# Minibinder mutations against a helix-turn-helix transcriptional regulator

Target, a helix-turn-helix transcriptional regulator: MGQVVAALADPTRRRLLDTLAALGEATATRLAEDLPVSRQAIVKHLGVLDRAGLVSHRRAGRESRYTVRPEGLDATARWMRRLASEWDTRLAAVKRIAEAAEGRAGDGSGSGSGSGRNVKSRTQQGS

Starting minibinder: SDDDDDDDDDFDFFFNFFNNFDQAEAARFFAKHFPFGGGPLDQMSLPQLETLIDIMMWLYRKTGDEEVKKAAKRVGILYEIKKLKKLAQ

All structures and binding outcomes here were predicted by computer, and none was measured.

## Candidate 1

For the K62M+E67K+V68L variant, predicted binding improved over the starting design. Binder residue 62 traded a salt bridge with target Asp18 for hydrophobic contact with target Leu73. Binder Leu68 kept valine's partners, target Ala77 and Arg81, while binder Lys67 put a positive charge beside that arginine. The new nonpolar packing may have outweighed the poorer charge pairing. This design became the reference, the base for further mutations.

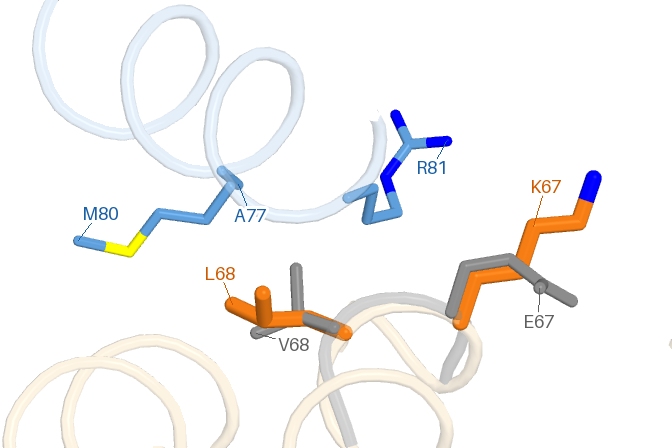
Binder mutations V68L and E67K, with old side chains gray, new ones orange, and target Ala77, Met80 and Arg81 blue. Throughout, dashed lines are the polar contacts of just the one model drawn; the text goes by what most predictions agree on, which may be fewer bonds.

## Candidate 2

Swapping in F13Y+F29Y+L78V left predicted binding about equal, and the reference stayed. Binder Tyr13 added hydrogen bonds to target Glu102 and the Glu99 backbone, and binder Tyr29 made one to target Arg104. Binder Val78 still met target Trp87. Exposed hydrogen bonds compete with water, which may explain why they brought no net benefit.

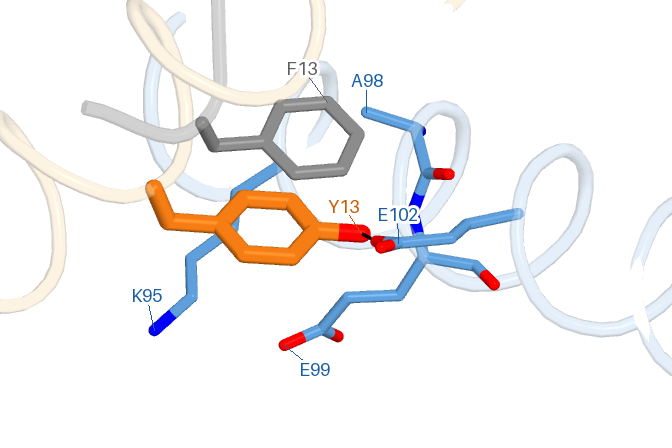
F13Y beside target Lys95, Ala98, Glu99 and Glu102.

## Candidate 3

A26L+K67E+L68V versus the reference: predicted equivalent, and not kept. Binder Leu26 made no lasting contact with the target, and the other mutations restored the starting residues beside target Arg81. Since undoing them had no apparent cost, K62M was the likeliest source of the first gain, although A26L kept this from being a clean test.

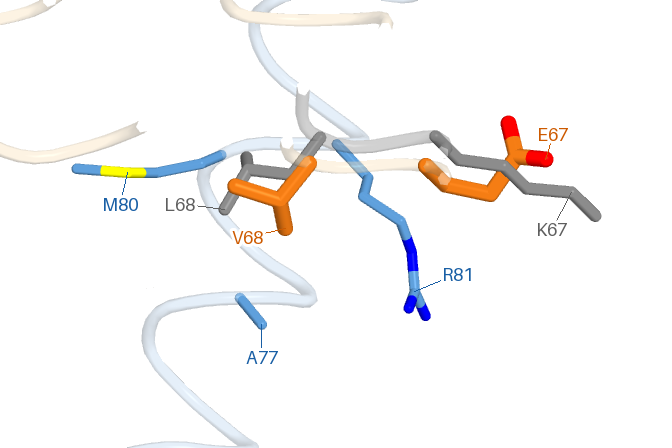
L68V and K67E near target Ala77, Met80 and Arg81.

## Candidate 4

Adding F13D+F14D+R28D made little difference to modelled binding, so the reference stood. Binder Asp13 let go of the target, and binder Asp14 lost target Leu91 and Val94 but took over the salt bridge to target Lys95 from binder Asp10. Binder Phe11 picked up target Leu91, perhaps compensating for the missing rings. Binder residue 28 remained outside the interface.

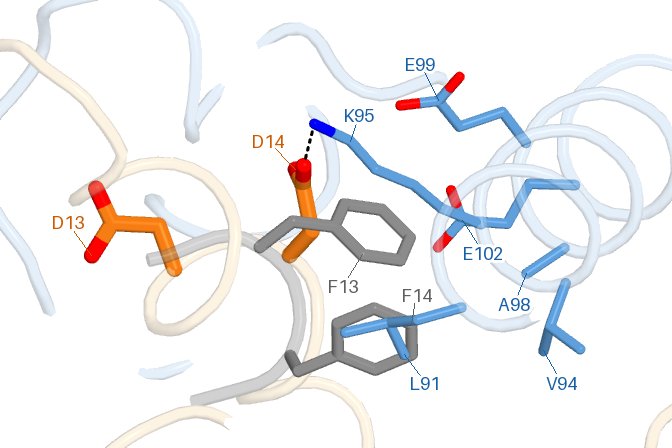
F14D and F13D with target Leu91, Val94, Lys95, Ala98 and Glu99.

## Candidate 5

D5E+F21H+F34V was evaluated and predicted to bind more strongly than the reference, which it replaced. Binder His21 formed a hydrogen bond to target Glu102, something a phenylalanine ring cannot offer. The smaller binder Val34 kept target Val94 but lost Trp87, and binder Glu5 had no stable partner. The hydrogen bond was a plausible contributor, but no mutation was tested alone.

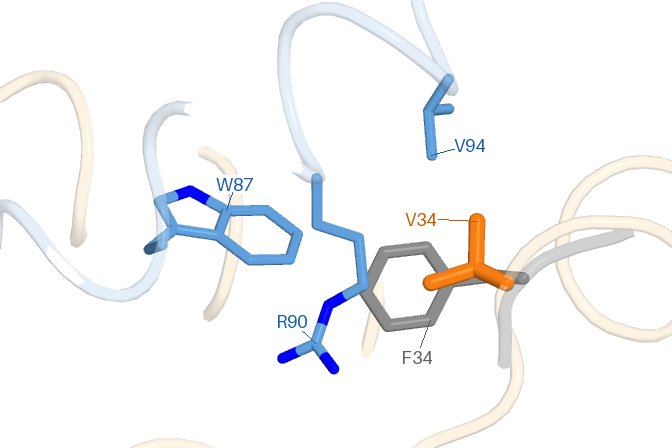
F34V beside target Trp87, Arg90 and Val94.

## Candidate 6

The computed verdict on D12Q+L41I+W58N was a loss, and it was dropped. Binder Trp58 had spanned target Leu8, Arg14, Leu17 and Leu73 and hydrogen-bonded to Asp18; asparagine reached only Arg14. Uncovering that broad patch probably hurt, though binder Ile41 also lost target Ala84. Binder Gln12 lay off the interface.

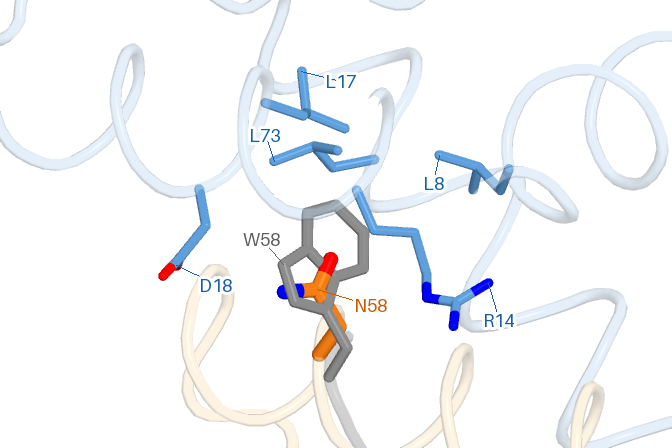
W58N among target Leu8, Arg14, Leu17, Asp18 and Leu73.

## Candidate 7

For the F13Y+F29I+T63Y variant, predicted binding deteriorated, and the reference held. Binder Phe29 had covered target Val94, Ile97 and Ala98, whereas isoleucine met only Ala101, and the binder sat differently. Binder Tyr13 kept the old ring's partners, and binder Tyr63 added hydrogen bonds to target Asp74. Those bonds apparently could not make up for the disturbed packing.

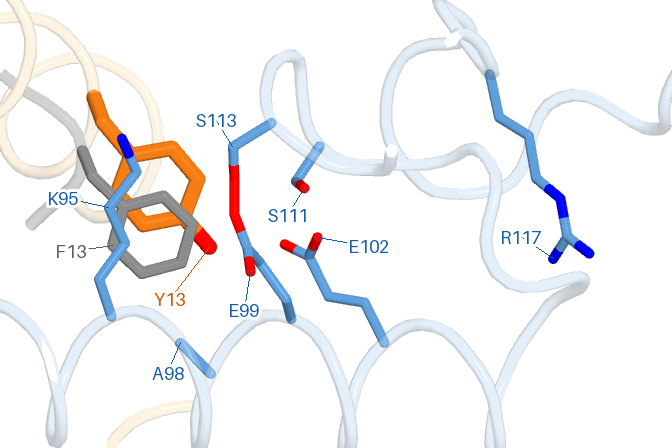
F13Y with target Lys95, Ala98, Glu99 and Glu102.

## Candidate 8

Swapping in L41F+I55F+K67L left a much weaker predicted binder, which was discarded. Binder Ile55 had fitted against target Val5, Leu8, Ala9 and Met80; phenylalanine lost Val5 and Ala9 and reached Arg14. Binder Phe41 exchanged target Ala84 for Glu86 and Trp87. The binder moved and neighboring contacts fell away, suggesting that one or both rings were too bulky. Removing the positive charge beside target Arg81 did not rescue the design.

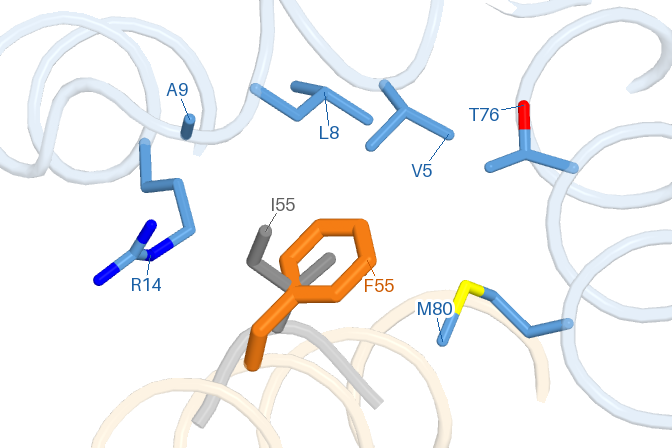
I55F among target Val5, Leu8, Ala9, Arg14 and Met80.

## Candidate 9

F13E+F29L+I55W versus the reference: far weaker in the prediction, and not kept. Binder Trp55 lost target Ala9, and the binder was again displaced, consistent with limited room there. Binder Leu29 held only target Ile97, while binder Glu13 replaced ring packing with a negative charge near target Glu102. Any of the three could have contributed.

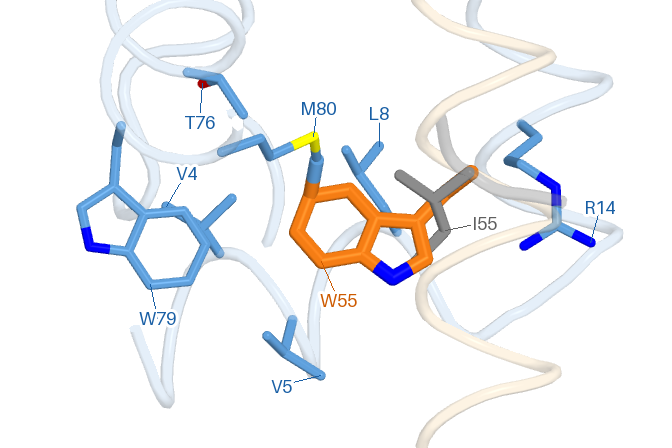
I55W with target Val5, Leu8, Trp79 and Met80.

## Candidate 10

Adding H21F+E50K+M62R weakened modelled binding, so the reference stayed. Binder Phe21 gave up the hydrogen bond to target Glu102, and binder Arg62 left target Leu73 for a salt bridge with Asp18, resembling the starting lysine. Binder Lys50 found no lasting partner. The loss fitted the idea that binder His21, Met62 or both had helped earlier.

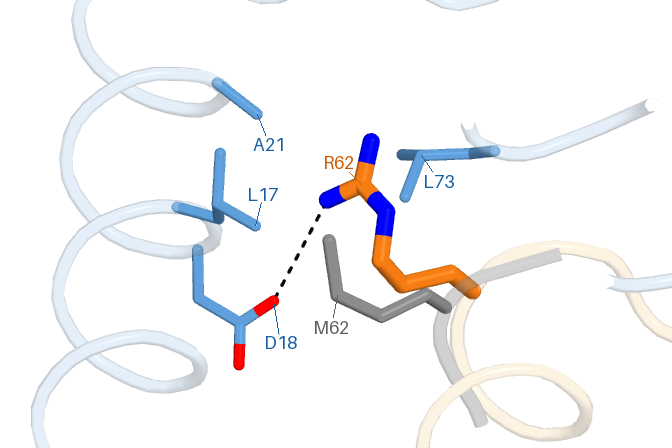
M62R near target Leu17, Asp18, Ala21 and Leu73.

## Candidate 11

On evaluation, N16H+L41V+L78F was predicted to bind more weakly than the reference and was set aside. Binder Val41 met target Trp87 instead of Leu83 and Ala84, and binder Pro40 also lost target Leu83. Binder Phe78 stayed against target Trp87, but binder Arg74 and Ile81 lost their contacts with it. With binder His16 off the interface, a poorer fit around these target residues seemed the likely cause.

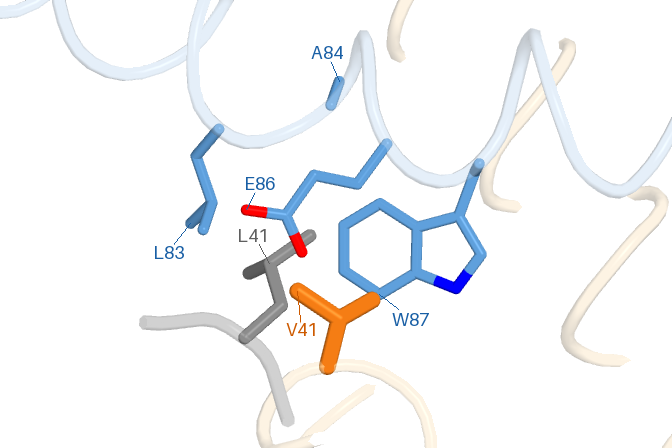
L41V beside target Leu83, Ala84, Glu86 and Trp87.

## Candidate 12

The computed verdict on D12P+L41Y+L68S was a large loss, and it went no further. Binder Ser68 only grazed target Ala77 and Arg81, which leucine had covered. Binder Tyr41 hydrogen-bonded to target Trp87, but the binder shifted and shed contacts elsewhere. Binder Pro12 had no target partner, though proline may have disrupted the first helix.

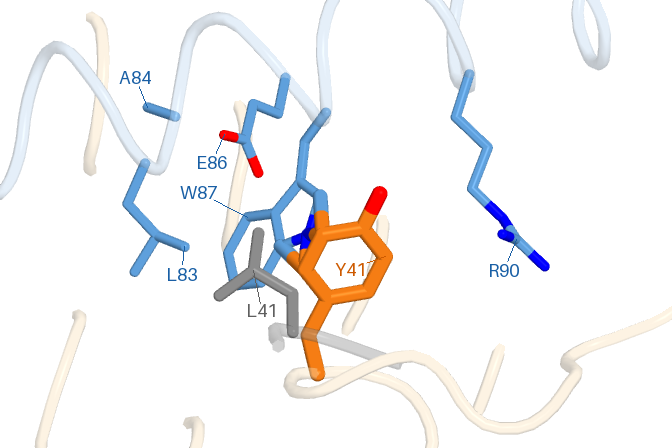
L41Y with target Leu83, Ala84, Trp87 and Arg90.

## Candidate 13

For the D9E+N16V+V34M variant, predicted binding was essentially unchanged, and the reference remained. Binder Glu9 gained a salt bridge with target Lys95, and binder Met34 reached target Trp87, Arg90 and Leu91 as well as Val94. Binder Val16 stayed clear of the target, and binder Ile81 lost target Trp87. The contacts did not explain why the additions brought no gain.

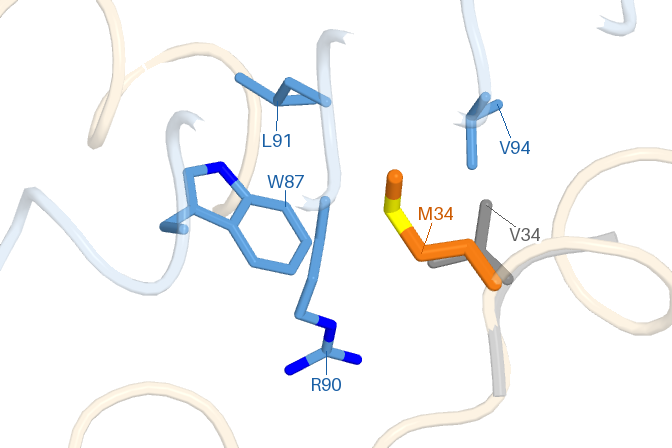
V34M among target Trp87, Arg90, Leu91 and Val94.

## Candidate 14

Swapping in F14Y+H33F+L41V gave a weaker predicted binder, which was dropped. Binder Tyr14 hydrogen-bonded to the backbone of target Leu91 but lost Lys95, and binder Phe33 gained target Val94. Binder Val41 again left target Leu83 and Ala84. The binder changed position, and its Phe17 and Val34 lost their packing. L41V had now appeared in two losses, suggesting without proving that valine was too short.

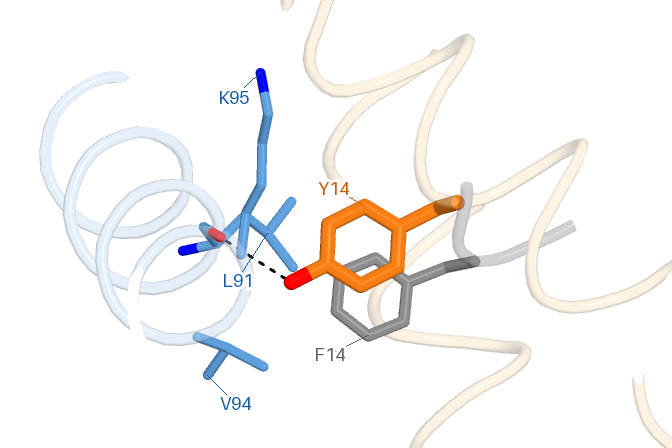
F14Y beside target Leu91, Val94 and Lys95.

## Candidate 15

F13D+P35D+M62N versus the reference: predicted weaker, and not kept. Binder Asp13 lost the ring's contacts, binder Asp35 gained a backbone hydrogen bond with target Arg90, and binder Asn62 scarcely reached target Leu73. Because F13D had been tolerated in candidate 4, albeit with different companions, the missing methionine was the stronger suspect.

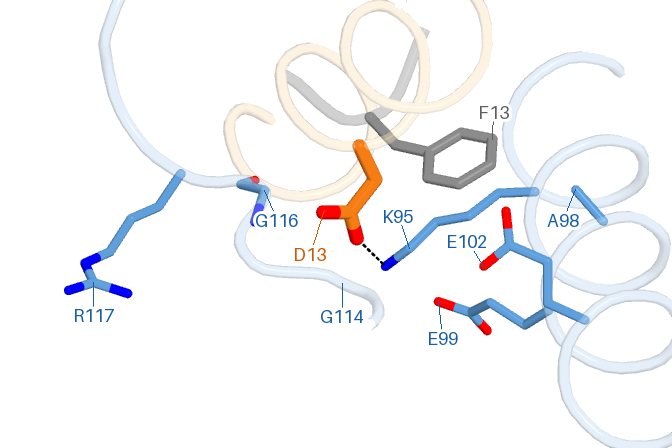
F13D near target Lys95, Ala98, Glu99 and Glu102.

## Candidate 16

Adding D10E+M56I+L78D made modelled binding much weaker, and the reference held. Binder Glu10 lost the salt bridge to target Lys95, while binder Ile56 kept target Met80. Binder Asp78 only brushed target Trp87, where leucine had rested, and the binder settled differently. A carboxylate is a poor partner for an indole's nonpolar face, so this probably added to the cost of the broken ion pair.

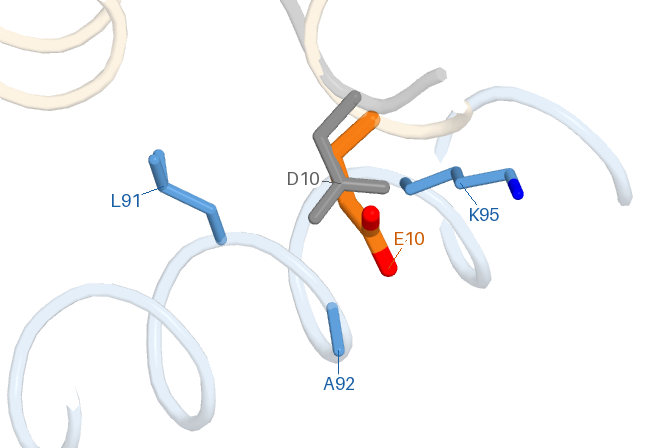
D10E with target Leu91, Ala92 and Lys95.

## Candidate 17

H21N+R74E+L78M was evaluated, predicted to bind more weakly than the reference, and discarded. Binder Arg74 had formed a salt bridge with target Asp88; glutamate put two negative charges together. Binder Lys70 paired with that aspartate instead, apparently without fully compensating. Binder Asn21 also lost the hydrogen bond to target Glu102, while binder Met78 retained target Trp87.

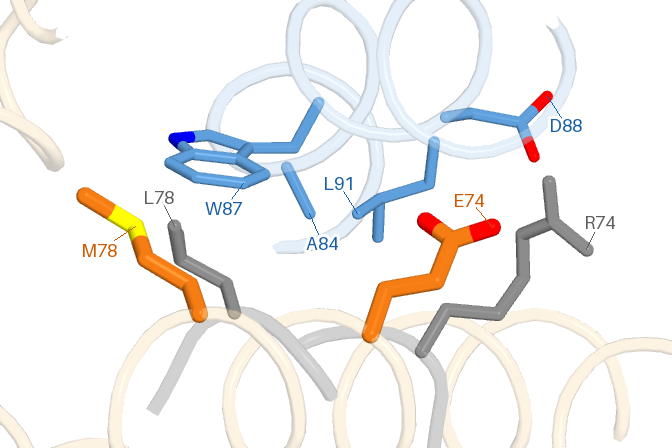
R74E and L78M beside target Ala84, Trp87, Asp88 and Leu91.

## Candidate 18

The computed verdict on A27G+R74K+L78I was a gain, making it the new reference. Binder Lys74 preserved the salt bridge to target Asp88 and added contact with Ala84. Binder Ile78 stayed on target Trp87, which binder Leu41 and Asp42 now also engaged, the latter with a hydrogen bond. Binder Gly27 lay outside the interface. Together, the mutations may have let the loop close more snugly around that tryptophan.

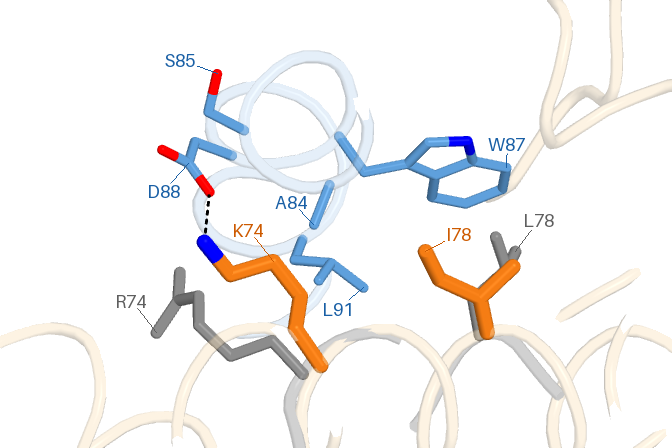
R74K and L78I beside target Ala84, Trp87, Asp88 and Leu91.

## Candidate 19

For the F13D+L59M+I81V variant, predicted binding deteriorated sharply, and the reference stayed. This time binder Asp13 remained against the target, near the negative charge of its Glu99. Binder Met59 kept leucine's partners and binder Val81 met target Val94, but binder Phe14 lost target Leu91 and binder Phe29 lost target Val94 and Ala98. Repulsion and loosened aromatic packing were plausible causes, though candidate 4 argued against blaming F13D alone.

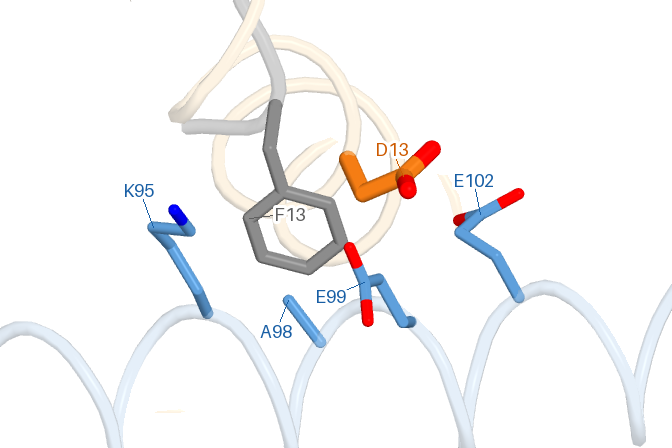
F13D with target Lys95, Ala98, Glu99 and Glu102.

## The final design

Candidate 18 was the best overall, with far stronger predicted binding than the start and a confidently modelled interface. It carried D5E+F21H+A27G+F34V+K62M+E67K+V68L+R74K+L78I, accumulated from candidates 1, 5 and 18.

Final sequence: SDDDEDDDDDFDFFFNFFNNHDQAEAGRFFAKHVPFGGGPLDQMSLPQLETLIDIMMWLYRMTGDEKLKKAAKKVGIIYEIKKLKKLAQ

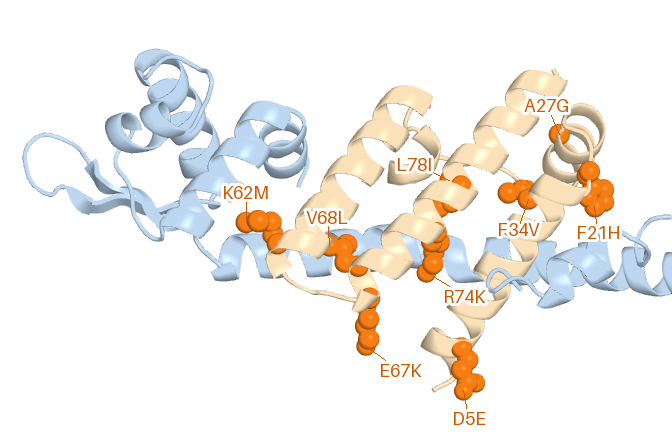
The whole final complex, with the target pale blue, the binder pale orange, and side chains that differ from the start as orange spheres.

## What the predictions favored

The predictions favored well-fitted hydrophobic side chains along the target's helices, supported by complementary charges. Because mutations came in groups, each positional preference was an inference.

On the binder's third helix, they favored aliphatic Ile55 against target Val5, Leu8, Ala9 and Met80, and the large ring of binder Trp58 across target Leu8, Leu17 and Leu73. At binder position 62, methionine against target Leu73 appeared preferable to a salt bridge with Asp18.

Around target Leu83 and Trp87, the favored binder residues were leucine at 41 and a branched aliphatic at 78. Binder position 68 suited leucine or valine, and binder Phe29 covered target Val94, Ile97 and Ala98. The favored charges were a positive one at binder position 74, facing target Asp88, and a binder acid such as Asp10 within reach of target Lys95. Binder His21 accompanied a gain, but its hydrogen bond was not among the final contacts.

The changes to avoid were those seen in predicted losses: aromatic rings at binder positions 41 and 55, smaller side chains at 29, short polar or acidic ones at 58, 62, 68 and 78, a negative charge at 74, and proline in the first helix. Extra hydrogen bonds and salt bridges did not reliably improve predicted binding, especially when hydrophobic packing was lost alongside them.